Engineer: A histidine on one helix of the target, an HPr family phosphocarrier protein from a Planctomycetota bacterium, sits among tyrosine, asparagine and leucine side chains of our nanobody.

The target sequence is: MDERTEAERSARIVNTEGLHARPCHDVVSVALEYECEFRVACRGTQVDGRGVMTLMTLGAANGDELVLWARGEGAEELVERVARLVEAGFEQSA

The starting nanobody is: EVQLVESGGGLVQAGGSLRLSCAASGFTLSGNFVYWYRQAPGKEREWVAAILADGSTDYADSVKGRFTISRDNSKNTVYLQMNSLKPEDTAVYYCNVLRDTSPSSSESYWGQGTQVTVSS

The predicted pose of the binder on its target:
Amino acid sequence: MDERTEAERSARIVNTEGLHARPCHDVVSVALEYECEFRVACRGTQVDGRGVMTLMTLGAANGDELVLWARGEGAEELVERVARLVEAGFEQSA
Amino acid sequence: EVQLVESGGGLVQAGGSLRLSCAASGFTLSGNFVYWYRQAPGKEREWVAAILADGSTDYADSVKGRFTISRDNSKNTVYLQMNSLKPEDTAVYYCNVLRDTSPSSSESYWGQGTQVTVSS
């Protein structure tokens, strides 16, 4: 079977508020659609990306580079979807 | 059983006010992130406001200055005070709680929504 689906993607924060309340909700909500291990790293600190309070503790700000890592079924899709959110500045669709 | 129940929606004239309530049962709202979302017909669901575990608040630009989110821990309820309502605020409003079940896991709970209709 799938021995280990593992994926990693970097994305830079472009929104003014950084990884705050609504952005964290967006990230965790995507992660919860998958049964993957999911980690988010910033400035050498790594946290679990499925915990909203834990994710908030990164304190990631405008201009920071996030490293998104996942392992499990759908890992590649998970990191890509989160990277697109980050790169779009967590903007809501009209 | 975890349950969120929204109430307080209705029909109101433009410029009017409504207060929405989100009452929780099966867990304590304090210490959790609570969000309001809304969805208008034919549109994607959009974030409106959040109150974080520490009580700090944040708002979408489209409602900033008009809407206020607050929490009453004694009633296990979060409110959305909506002032200066516009027809474009017409939507079903949903309460959402993103609740940490461990440092490495969250669960997302949604209410069934309450309809707000703003006539011009």
């Amino acid at each position: 079977m799938d021995e280990r689906t593992e994926a990693e993607r970097s994305a830079r924060i472009v929104n003014t508020e950084g990884l705050h309340a609504r952005p964290c909700h967006d990230v965790v909500s995507v992660a919860l659609e998958y049964e993957c291990e999911f980690r988010v790293a910033c400035r050498g600190t790594q946290v679990d990306g499925r915990g909203v309070m834990t994710l908030m503790t990164l304190g990631a700000a405008n201009g920071d580079e996030l490293v998104l890592w996942a392992r499990g079924e759908g890992a590649e899709e998970l990191v890509e979807r989160v990277a697109r959110l980050v790169e779009a500045g967590f903007e809501q669709s009209a | 059983e975890v349950q969120l129940v929204e109430s307080g929606g209705g029909l109101v004239q433009a410029g009017g006010s409504l207060r929405l309530s989100c009452a929780a049962s099966g867990f304590t709202l304090s210490g959790n992130f609570v969000y309001w979302y809304r969805q208008a017909p034919g549109k994607e669901r959009e974030w409106v406001a959040a109150i974080l575990a520490d009580g700090s608040t944040d708002y979408a630009d489209s409602v900033k200055g008009r809407f206020t989110i607050s929490r009453d821990n004694s009633k296990n309820t979060v409110y959305l005070q909506m002032n200066s309502l516009k027809p474009e605020d017409t939507a079903v409003y949903y309460c959402n709680v993103l609740r940490d079940t461990s440092p490495s896991s969250s669960e997302s709970y949604w209410g069934q929504g309450t309809q707000v209709t703003v006539s011009s």

Analyst: That is target His25, with each chain numbered sequentially rather than by an antibody scheme. Every structure and outcome here is computed from a predicted interface, and none is measured. Each variant is compared with the template, the best design so far.

Engineer: What's the likely effect of p.Asp100Glu + p.Ser104Arg? In the binder's CDR3, Asp100 hydrogen-bonds to the backbone of target Val52 and Met53, and Ser104 rests against target Asp48.

Analyst: Likely a large gain in predicted binding, so this becomes the template. Glu100 keeps those bonds, meets target Gly51, and bonds to both backbone and side chain of target Thr54. Its extra methylene probably lets the carboxylate cap the start of that helix more fully, though the swaps aren't separated. Arg104 stays against target Asp48, and binder Leu52 picks up target Met56.

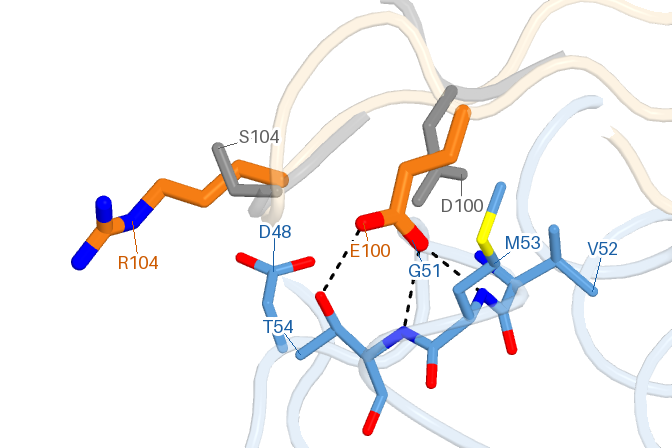
The p.Asp100Glu + p.Ser104Arg swaps, old side chains gray and new ones orange, with target Asp48 and Gly51 to Thr54 in blue. Only one of the repeated predictions is pictured each time, with dashes for its possible hydrogen bonds; the text goes by what most predictions agree on, which may be fewer bonds.

Engineer: Should p.Gly31Asn + p.Phe33Met + p.Asp58Ser go into the affinity-maturation round? In CDR1, Gly31 grazes target Met53 and Phe33 nestles against target Val52, Met53 and Met56. CDR2's Asp58 brushes target His20.

Analyst: No; predicted binding falls sharply. The variant has no reliable placement, so its contacts are unknown. Losing the aromatic ring from that hydrophobic patch is one plausible cause.

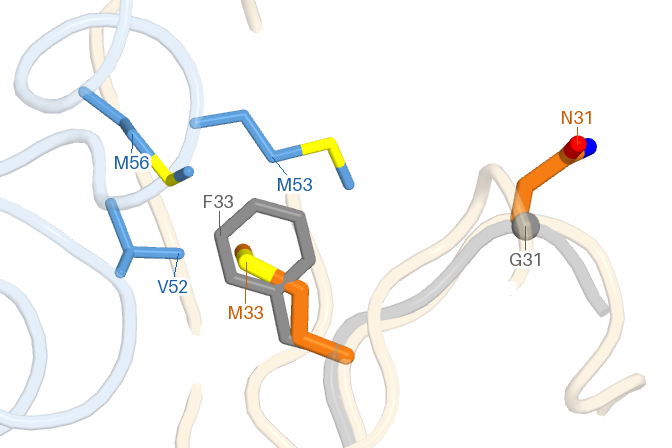
The p.Phe33Met + p.Gly31Asn swaps laid onto the template's pose, with target Val52, Met53 and Met56.

Engineer: Is the p.Leu52His + p.Asp58Tyr variant expected to be a stronger binder? CDR2's Leu52 touches target Ala21 and Met56, while Asp58 skims target His20.

Analyst: No, it's predicted to be much weaker, with no trustworthy pose. A polar ring may suit those nonpolar neighbours poorly, or tyrosine may crowd the edge of the site.

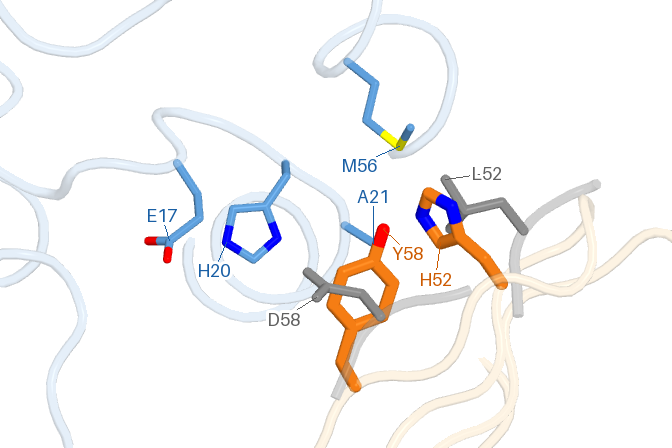
The p.Leu52His + p.Asp58Tyr swaps near target Glu17, His20, Ala21 and Met56.

Engineer: What would p.Glu100Asp + p.Pro103Met do? Binder Glu100 engages target Gly51 through Thr54, and Pro103 leans on that threonine.

Analyst: Likely a large loss in computed binding. Asp100 no longer bonds to target Thr54, and Met103 hardly reaches it. Binder Leu52 also loses target Met56, and binder Ser106 loses one bond to the backbone of target Arg50. The shorter acid seems to lack reach, although removing proline may also loosen the loop.

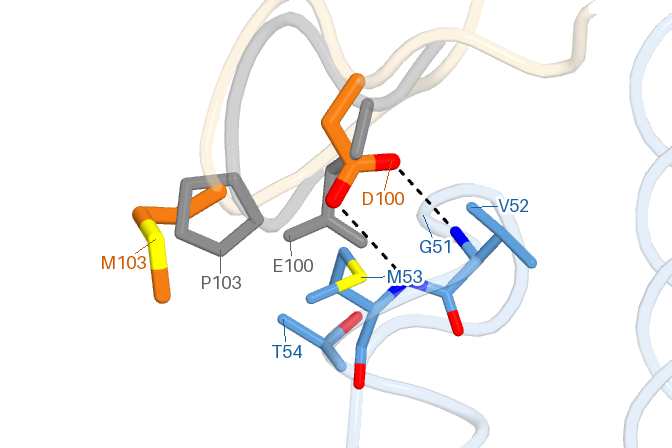
The p.Glu100Asp + p.Pro103Met swaps beside target Gly51 to Thr54.

Engineer: Should p.Gly31Glu + p.Leu52Ile go forward? Binder Gly31 just reaches target Met53, and Leu52 lies against target Ala21 and Met56.

Analyst: Yes; it's predicted to boost binding, and both swaps join the template. Glu31 still only grazes target Met53, while Ile52 keeps target Met56 and gives up Ala21. These contacts don't explain the gain.

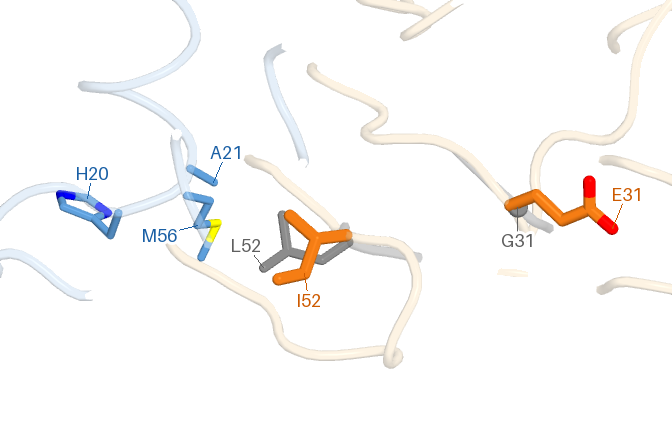
The p.Leu52Ile + p.Gly31Glu swaps with target His20, Ala21 and Met56.

Engineer: Is p.Phe33Met + p.Tyr35Thr predicted to be a stronger binder? Binder Phe33 covers target Val52, Met53 and Met56. Tyr35, also in CDR1, contacts target Ala21 and His25 and hydrogen-bonds to the alanine's backbone.

Analyst: No, it's modelled as far weaker. Thr35 loses that bond and scarcely meets target His25. Met33 touches target Ala21, His25, Val52 and Met56 but leaves Met53, and binder Ile52 loses target Met56. Methionine seems to drift toward the space tyrosine vacates without replacing either ring.

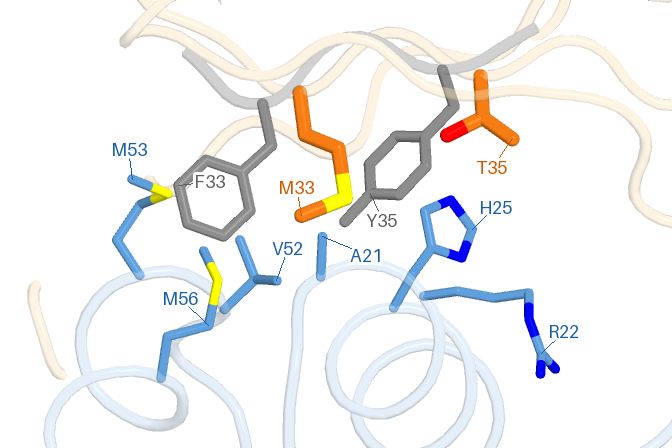
The p.Phe33Met + p.Tyr35Thr swaps among target Ala21, His25, Val52, Met53 and Met56.

Engineer: What's the likely effect of p.Tyr35Ser + p.Leu98Met + p.Ser105Glu? Binder Tyr35 spans target Ala21 and His25. In CDR3, Leu98 sits against target His25, Val28 and Val52, and Ser105 brushes target Arg50 and Gly51.

Analyst: Likely a loss in predicted binding. Met98 adds target Ser29 and Glu105 forms a salt bridge with target Arg50, but Ser35 loses tyrosine's bond and packing. Binder Phe33 shifts from target Met53 and Met56 to Ala21 and His25. The additions apparently can't make up for the missing ring.

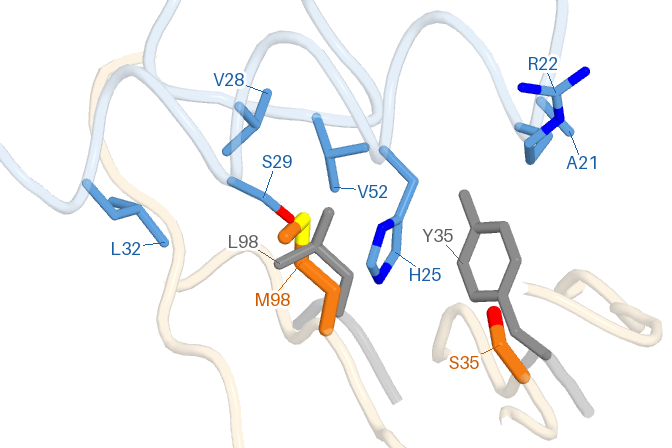
The p.Leu98Met + p.Tyr35Ser swaps with target Ala21, His25, Val28, Ser29 and Val52.

Engineer: Should p.Asp58Leu + p.Glu100Asn enter the maturation round? In this template, Asp58 hydrogen-bonds to target His20, and Glu100 to the target backbone from Val52 to Thr54.

Analyst: No; it's expected to undermine binding severely, and no dependable pose emerges. Leucine's side chain can't hydrogen-bond, and asparagine lacks glutamate's length and charge, so either could be responsible.

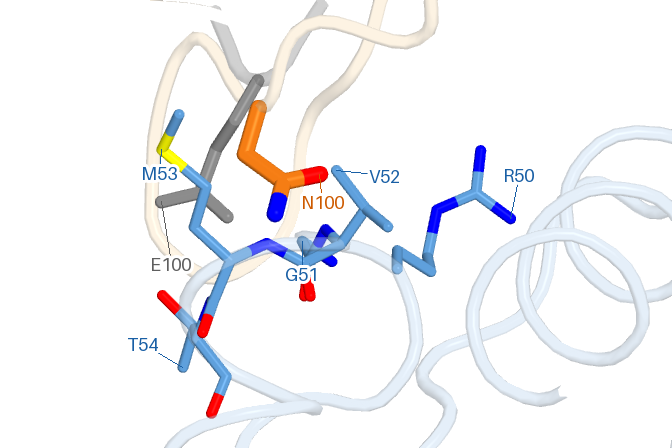
The p.Glu100Asn swap laid onto the template's pose, with target Arg50 to Thr54.

Engineer: Is p.Phe33Ala + p.Asp58Ser modelled as a stronger binder? Our Phe33 rests on target Val52, Met53 and Met56, and our Asp58 bonds to target His20.

Analyst: No, it's predicted to be far weaker. Ala33 only grazes target Met56, and Ser58 passes near target His20 and Ala21 without bonding. Both side chains are probably too short to fill their predecessors' roles.

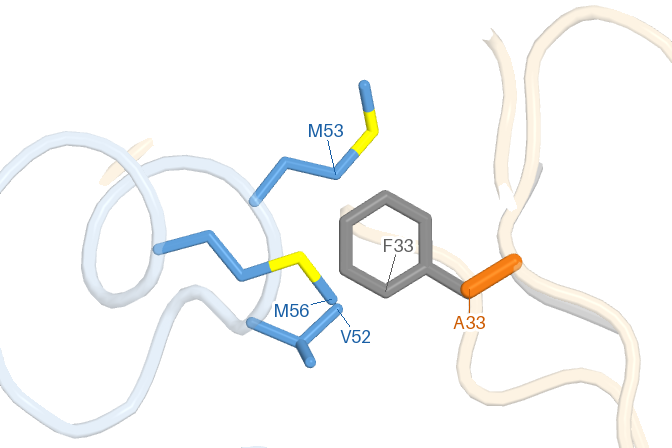
The p.Phe33Ala swap facing target Val52, Met53 and Met56.

Engineer: What should we expect from p.Phe33Leu + p.Asp58Tyr + p.Glu100Trp? The old residues meet, respectively, the target's methionine patch, its His20, and its backbone from Val52 to Thr54.

Analyst: Likely a large loss in modelled binding, with the pose left uncertain. Tryptophan's side chain can't accept hydrogen bonds as a carboxylate does, which may matter, but the other swaps could contribute.

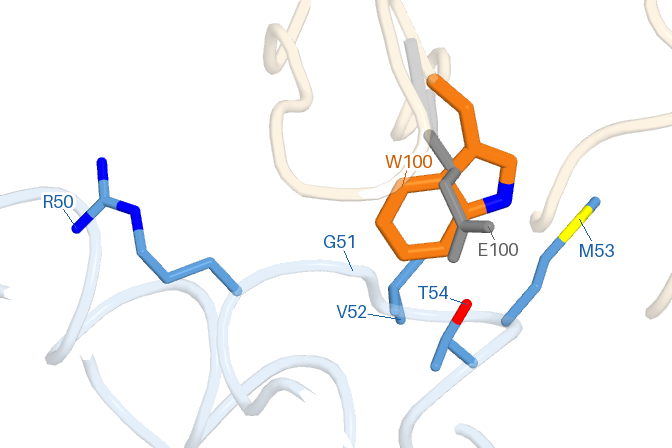
The p.Glu100Trp swap laid onto the template's pose, with target Arg50 to Thr54.

Engineer: Should we take p.Phe33Tyr + p.Leu98Ser forward? Binder Phe33 and Leu98 share target Val52; the first also meets target Met53 and Met56, the second target His25 and Val28.

Analyst: No; computed binding drops steeply, and there's no credible placement to inspect. Both swaps bring hydroxyls to a largely nonpolar surface, where burying them is probably costly.

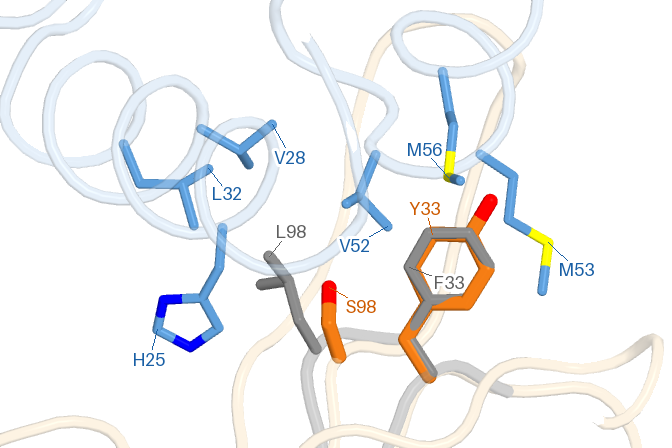
The p.Leu98Ser + p.Phe33Tyr swaps laid onto the template's pose, with target His25, Val28, Val52, Met53 and Met56.

Engineer: Is p.Phe33Thr + p.Tyr35Leu + p.Ser106Thr expected to be stronger? The CDR1 rings cover the target's methionine patch, Ala21 and His25. CDR3's Ser106 bonds to the backbone of target Arg50 and Val52.

Analyst: No, it's modelled as much weaker and can't be placed with confidence. Removing both rings may hollow out the interface, and threonine's extra methyl might crowd the target backbone.

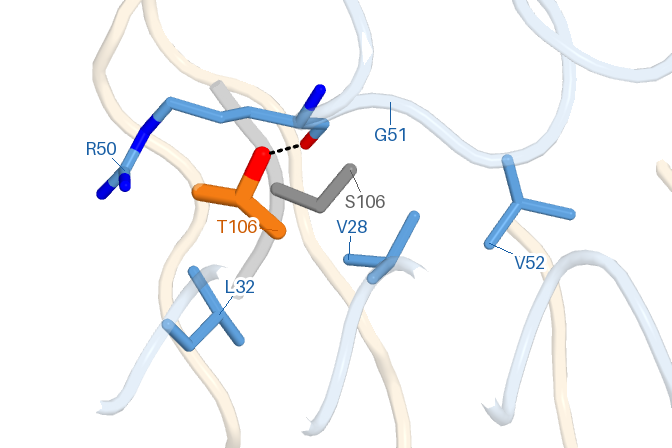
The p.Ser106Thr swap near target Val28, Leu32 and Arg50 to Val52.

Engineer: What's the likely effect of p.Ser102Arg + p.Ser105Gly? Both CDR3 serines lightly touch target Gly51, and Ser105 also target Arg50.

Analyst: Likely no real change, so the template stays. Arg102 finds no lasting partner, and Gly105 skims target Asp48, Arg50 and Gly51. Binder Arg104 loses contact with target Asp48 but also escapes the like charge of target Arg39. Both serines appear peripheral.

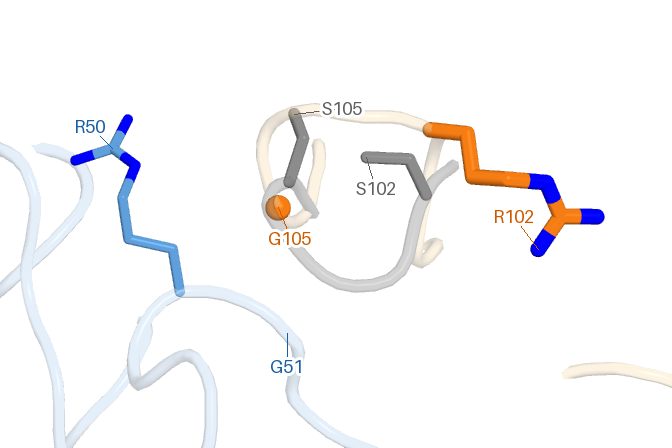
The p.Ser105Gly + p.Ser102Arg swaps beside target Arg50 and Gly51.

Engineer: Does p.Glu31Gly + p.Arg104Tyr + p.Ser105Gly belong in the maturation round? Binder Glu31 grazes target Met53, Arg104 lies on target Asp48 near Arg39, and Ser105 brushes target Arg50 and Gly51.

Analyst: No; it's predicted to weaken binding. Tyr104 keeps target Asp48 without the charge repulsion, and both glycines retain the faint contacts. Nothing in those contacts accounts for the loss.

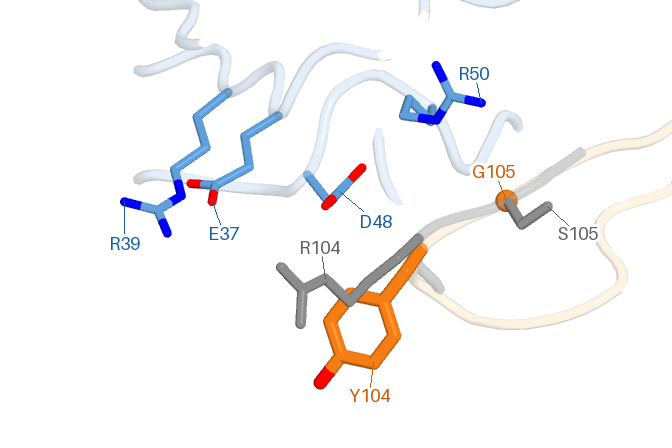
The p.Arg104Tyr + p.Ser105Gly swaps with target Glu37, Arg39, Asp48 and Arg50.

Engineer: Is p.Tyr35His + p.Ser102Val + p.Ser106Gly predicted to bind better? Binder Tyr35 bonds to the target backbone at Ala21, and Ser106 at Arg50 and Val52. Binder Ser102 hardly meets target Gly51.

Analyst: No, expected binding is far weaker, and the pose is unresolved. Histidine probably can't reach as far as tyrosine's hydroxyl, while glycine removes serine's hydroxyl and may slacken the loop.

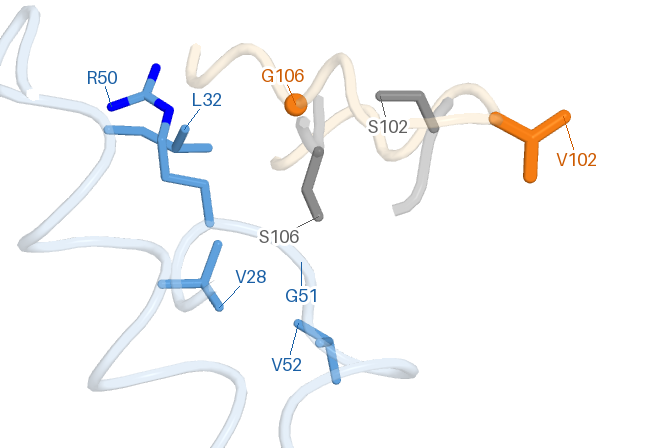
The p.Ser106Gly + p.Ser102Val swaps near target Val28, Leu32 and Arg50 to Val52.

Engineer: What would p.Leu29Ile + p.Arg104Ser + p.Ser108Pro do? CDR1's Leu29 and CDR3's Ser108 have no consistent target contact, and Arg104 touches target Asp48 close to Arg39.

Analyst: Likely a gain in computed binding, making this the template. Ile29 stays off the target, Ser104 keeps target Asp48, and Pro108 grazes target Leu32. Binder Pro103 gains a backbone bond with target Gly51 and contact with Thr54. Less repulsion and a stiffer loop may both help, but the Tyr104 variant also removes the charge and fares worse, so no single swap earns the credit.

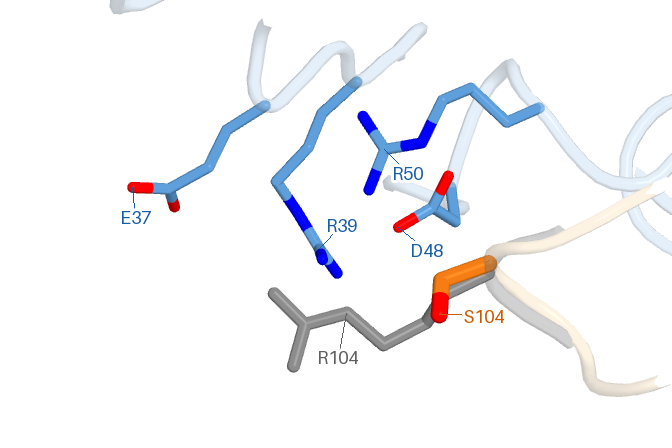
The p.Arg104Ser swap with target Glu37, Arg39, Asp48 and Arg50.

Engineer: Should p.Phe33Ser + p.Leu98Ile be carried forward? Binder Phe33 covers target Val52, Met53 and Met56, and Leu98 meets target His25, Val28 and Val52.

Analyst: No; modelled binding suffers greatly, with no convincing pose. Serine would likely leave the hydrophobic patch uncovered, and isoleucine's earlier branching may fit differently from leucine.

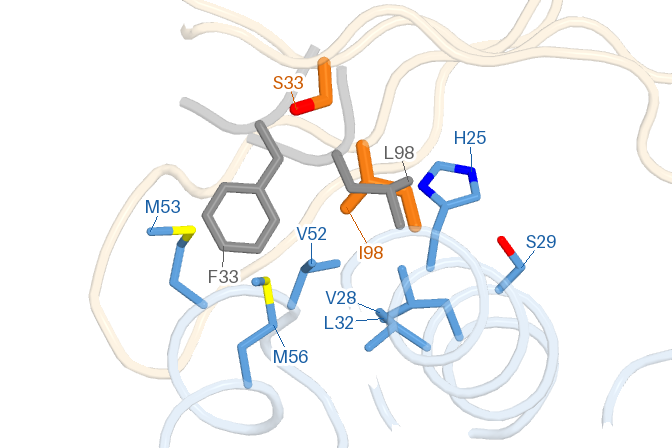
The p.Leu98Ile + p.Phe33Ser swaps among target His25, Val28, Val52, Met53 and Met56.

Engineer: Is the p.Ser104Thr + p.Ser105Ile + p.Pro108Asp variant modelled as stronger? Binder Ser104 rests on target Asp48, while Ser105 and Pro108 skim target Arg50 and Leu32, respectively.

Analyst: No, it's predicted to be much weaker, and its placement is unreliable. Such modest contacts don't explain that. Adjacent branched residues and the loss of proline might reshape CDR3.

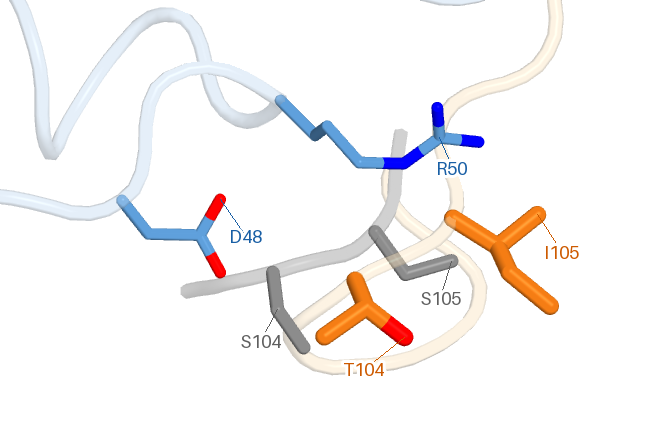
The p.Ser104Thr + p.Ser105Ile swaps beside target Asp48 and Arg50.

Engineer: What's the likely effect of p.Asn96Phe + p.Glu100Asp? CDR3's Asn96 hydrogen-bonds to target His25, and Glu100 to target Val52, Met53 and Thr54.

Analyst: Likely a large loss in predicted binding, with no settled pose. Phenylalanine replaces a hydrogen-bonding amide with bulk, and aspartate probably falls short of target Thr54 again.

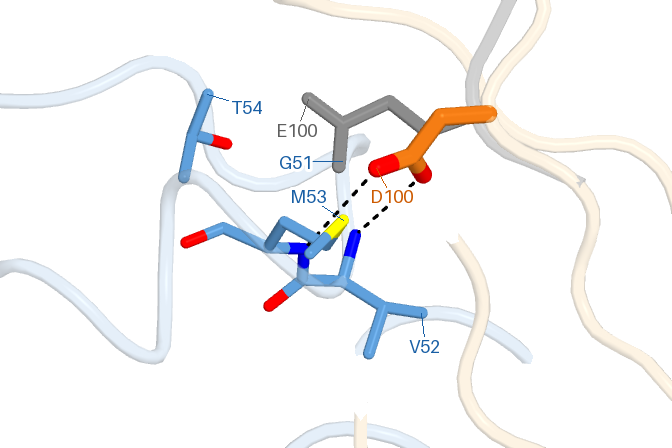
The p.Glu100Asp swap beside target Gly51 to Thr54.

Engineer: Which design comes out best overall?

Analyst: The one carrying p.Leu29Ile + p.Gly31Glu + p.Leu52Ile + p.Asp100Glu + p.Ser108Pro, with position 104 back to serine. It's predicted to bind far better than the start, and its interface is modelled confidently.

Its sequence is: EVQLVESGGGLVQAGGSLRLSCAASGFTISENFVYWYRQAPGKEREWVAAIIADGSTDYADSVKGRFTISRDNSKNTVYLQMNSLKPEDTAVYYCNVLRETSPSSSEPYWGQGTQVTVSS

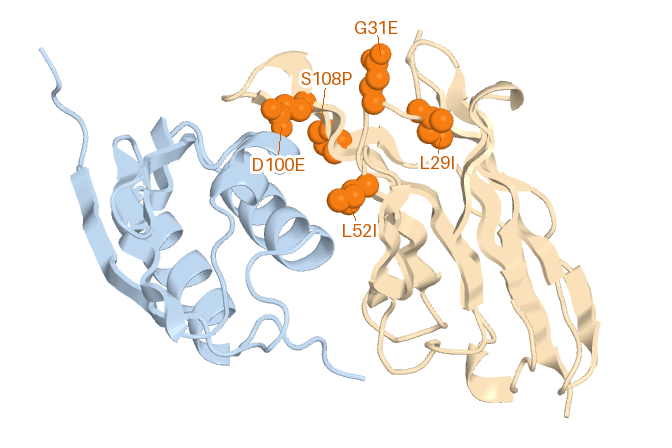
The whole final complex, target pale blue and binder pale orange, with side chains that differ from the start as orange spheres.

Engineer: So what does this target want from a binder?

Analyst: The predictions favor a long acid, Glu100, against the target backbone from Val52 to Thr54, and a small hydrogen-bonding Ser106 beside target Arg50. They favor a nonpolar ring, Phe33, over target Val52, Met53 and Met56. Target His25 is surrounded by binder Tyr35 and Leu98 for packing, and by Asn96 and framework Tyr37 for hydrogen bonds. At the edges, binder Asp58 bonds to target His20, framework Trp47 lies against target Arg22, and binder Pro103 pairs with the backbone of target Gly51.

Since the swaps come in groups, advice on single positions is an inference. The predictions argue against shortening Glu100, replacing the rings at binder positions 33 and 35, or putting polar groups on the hydrophobic patch. Binder positions 102 and 105 look more tolerant, but a new salt bridge at the rim shouldn't be expected to pay for lost packing at the centre.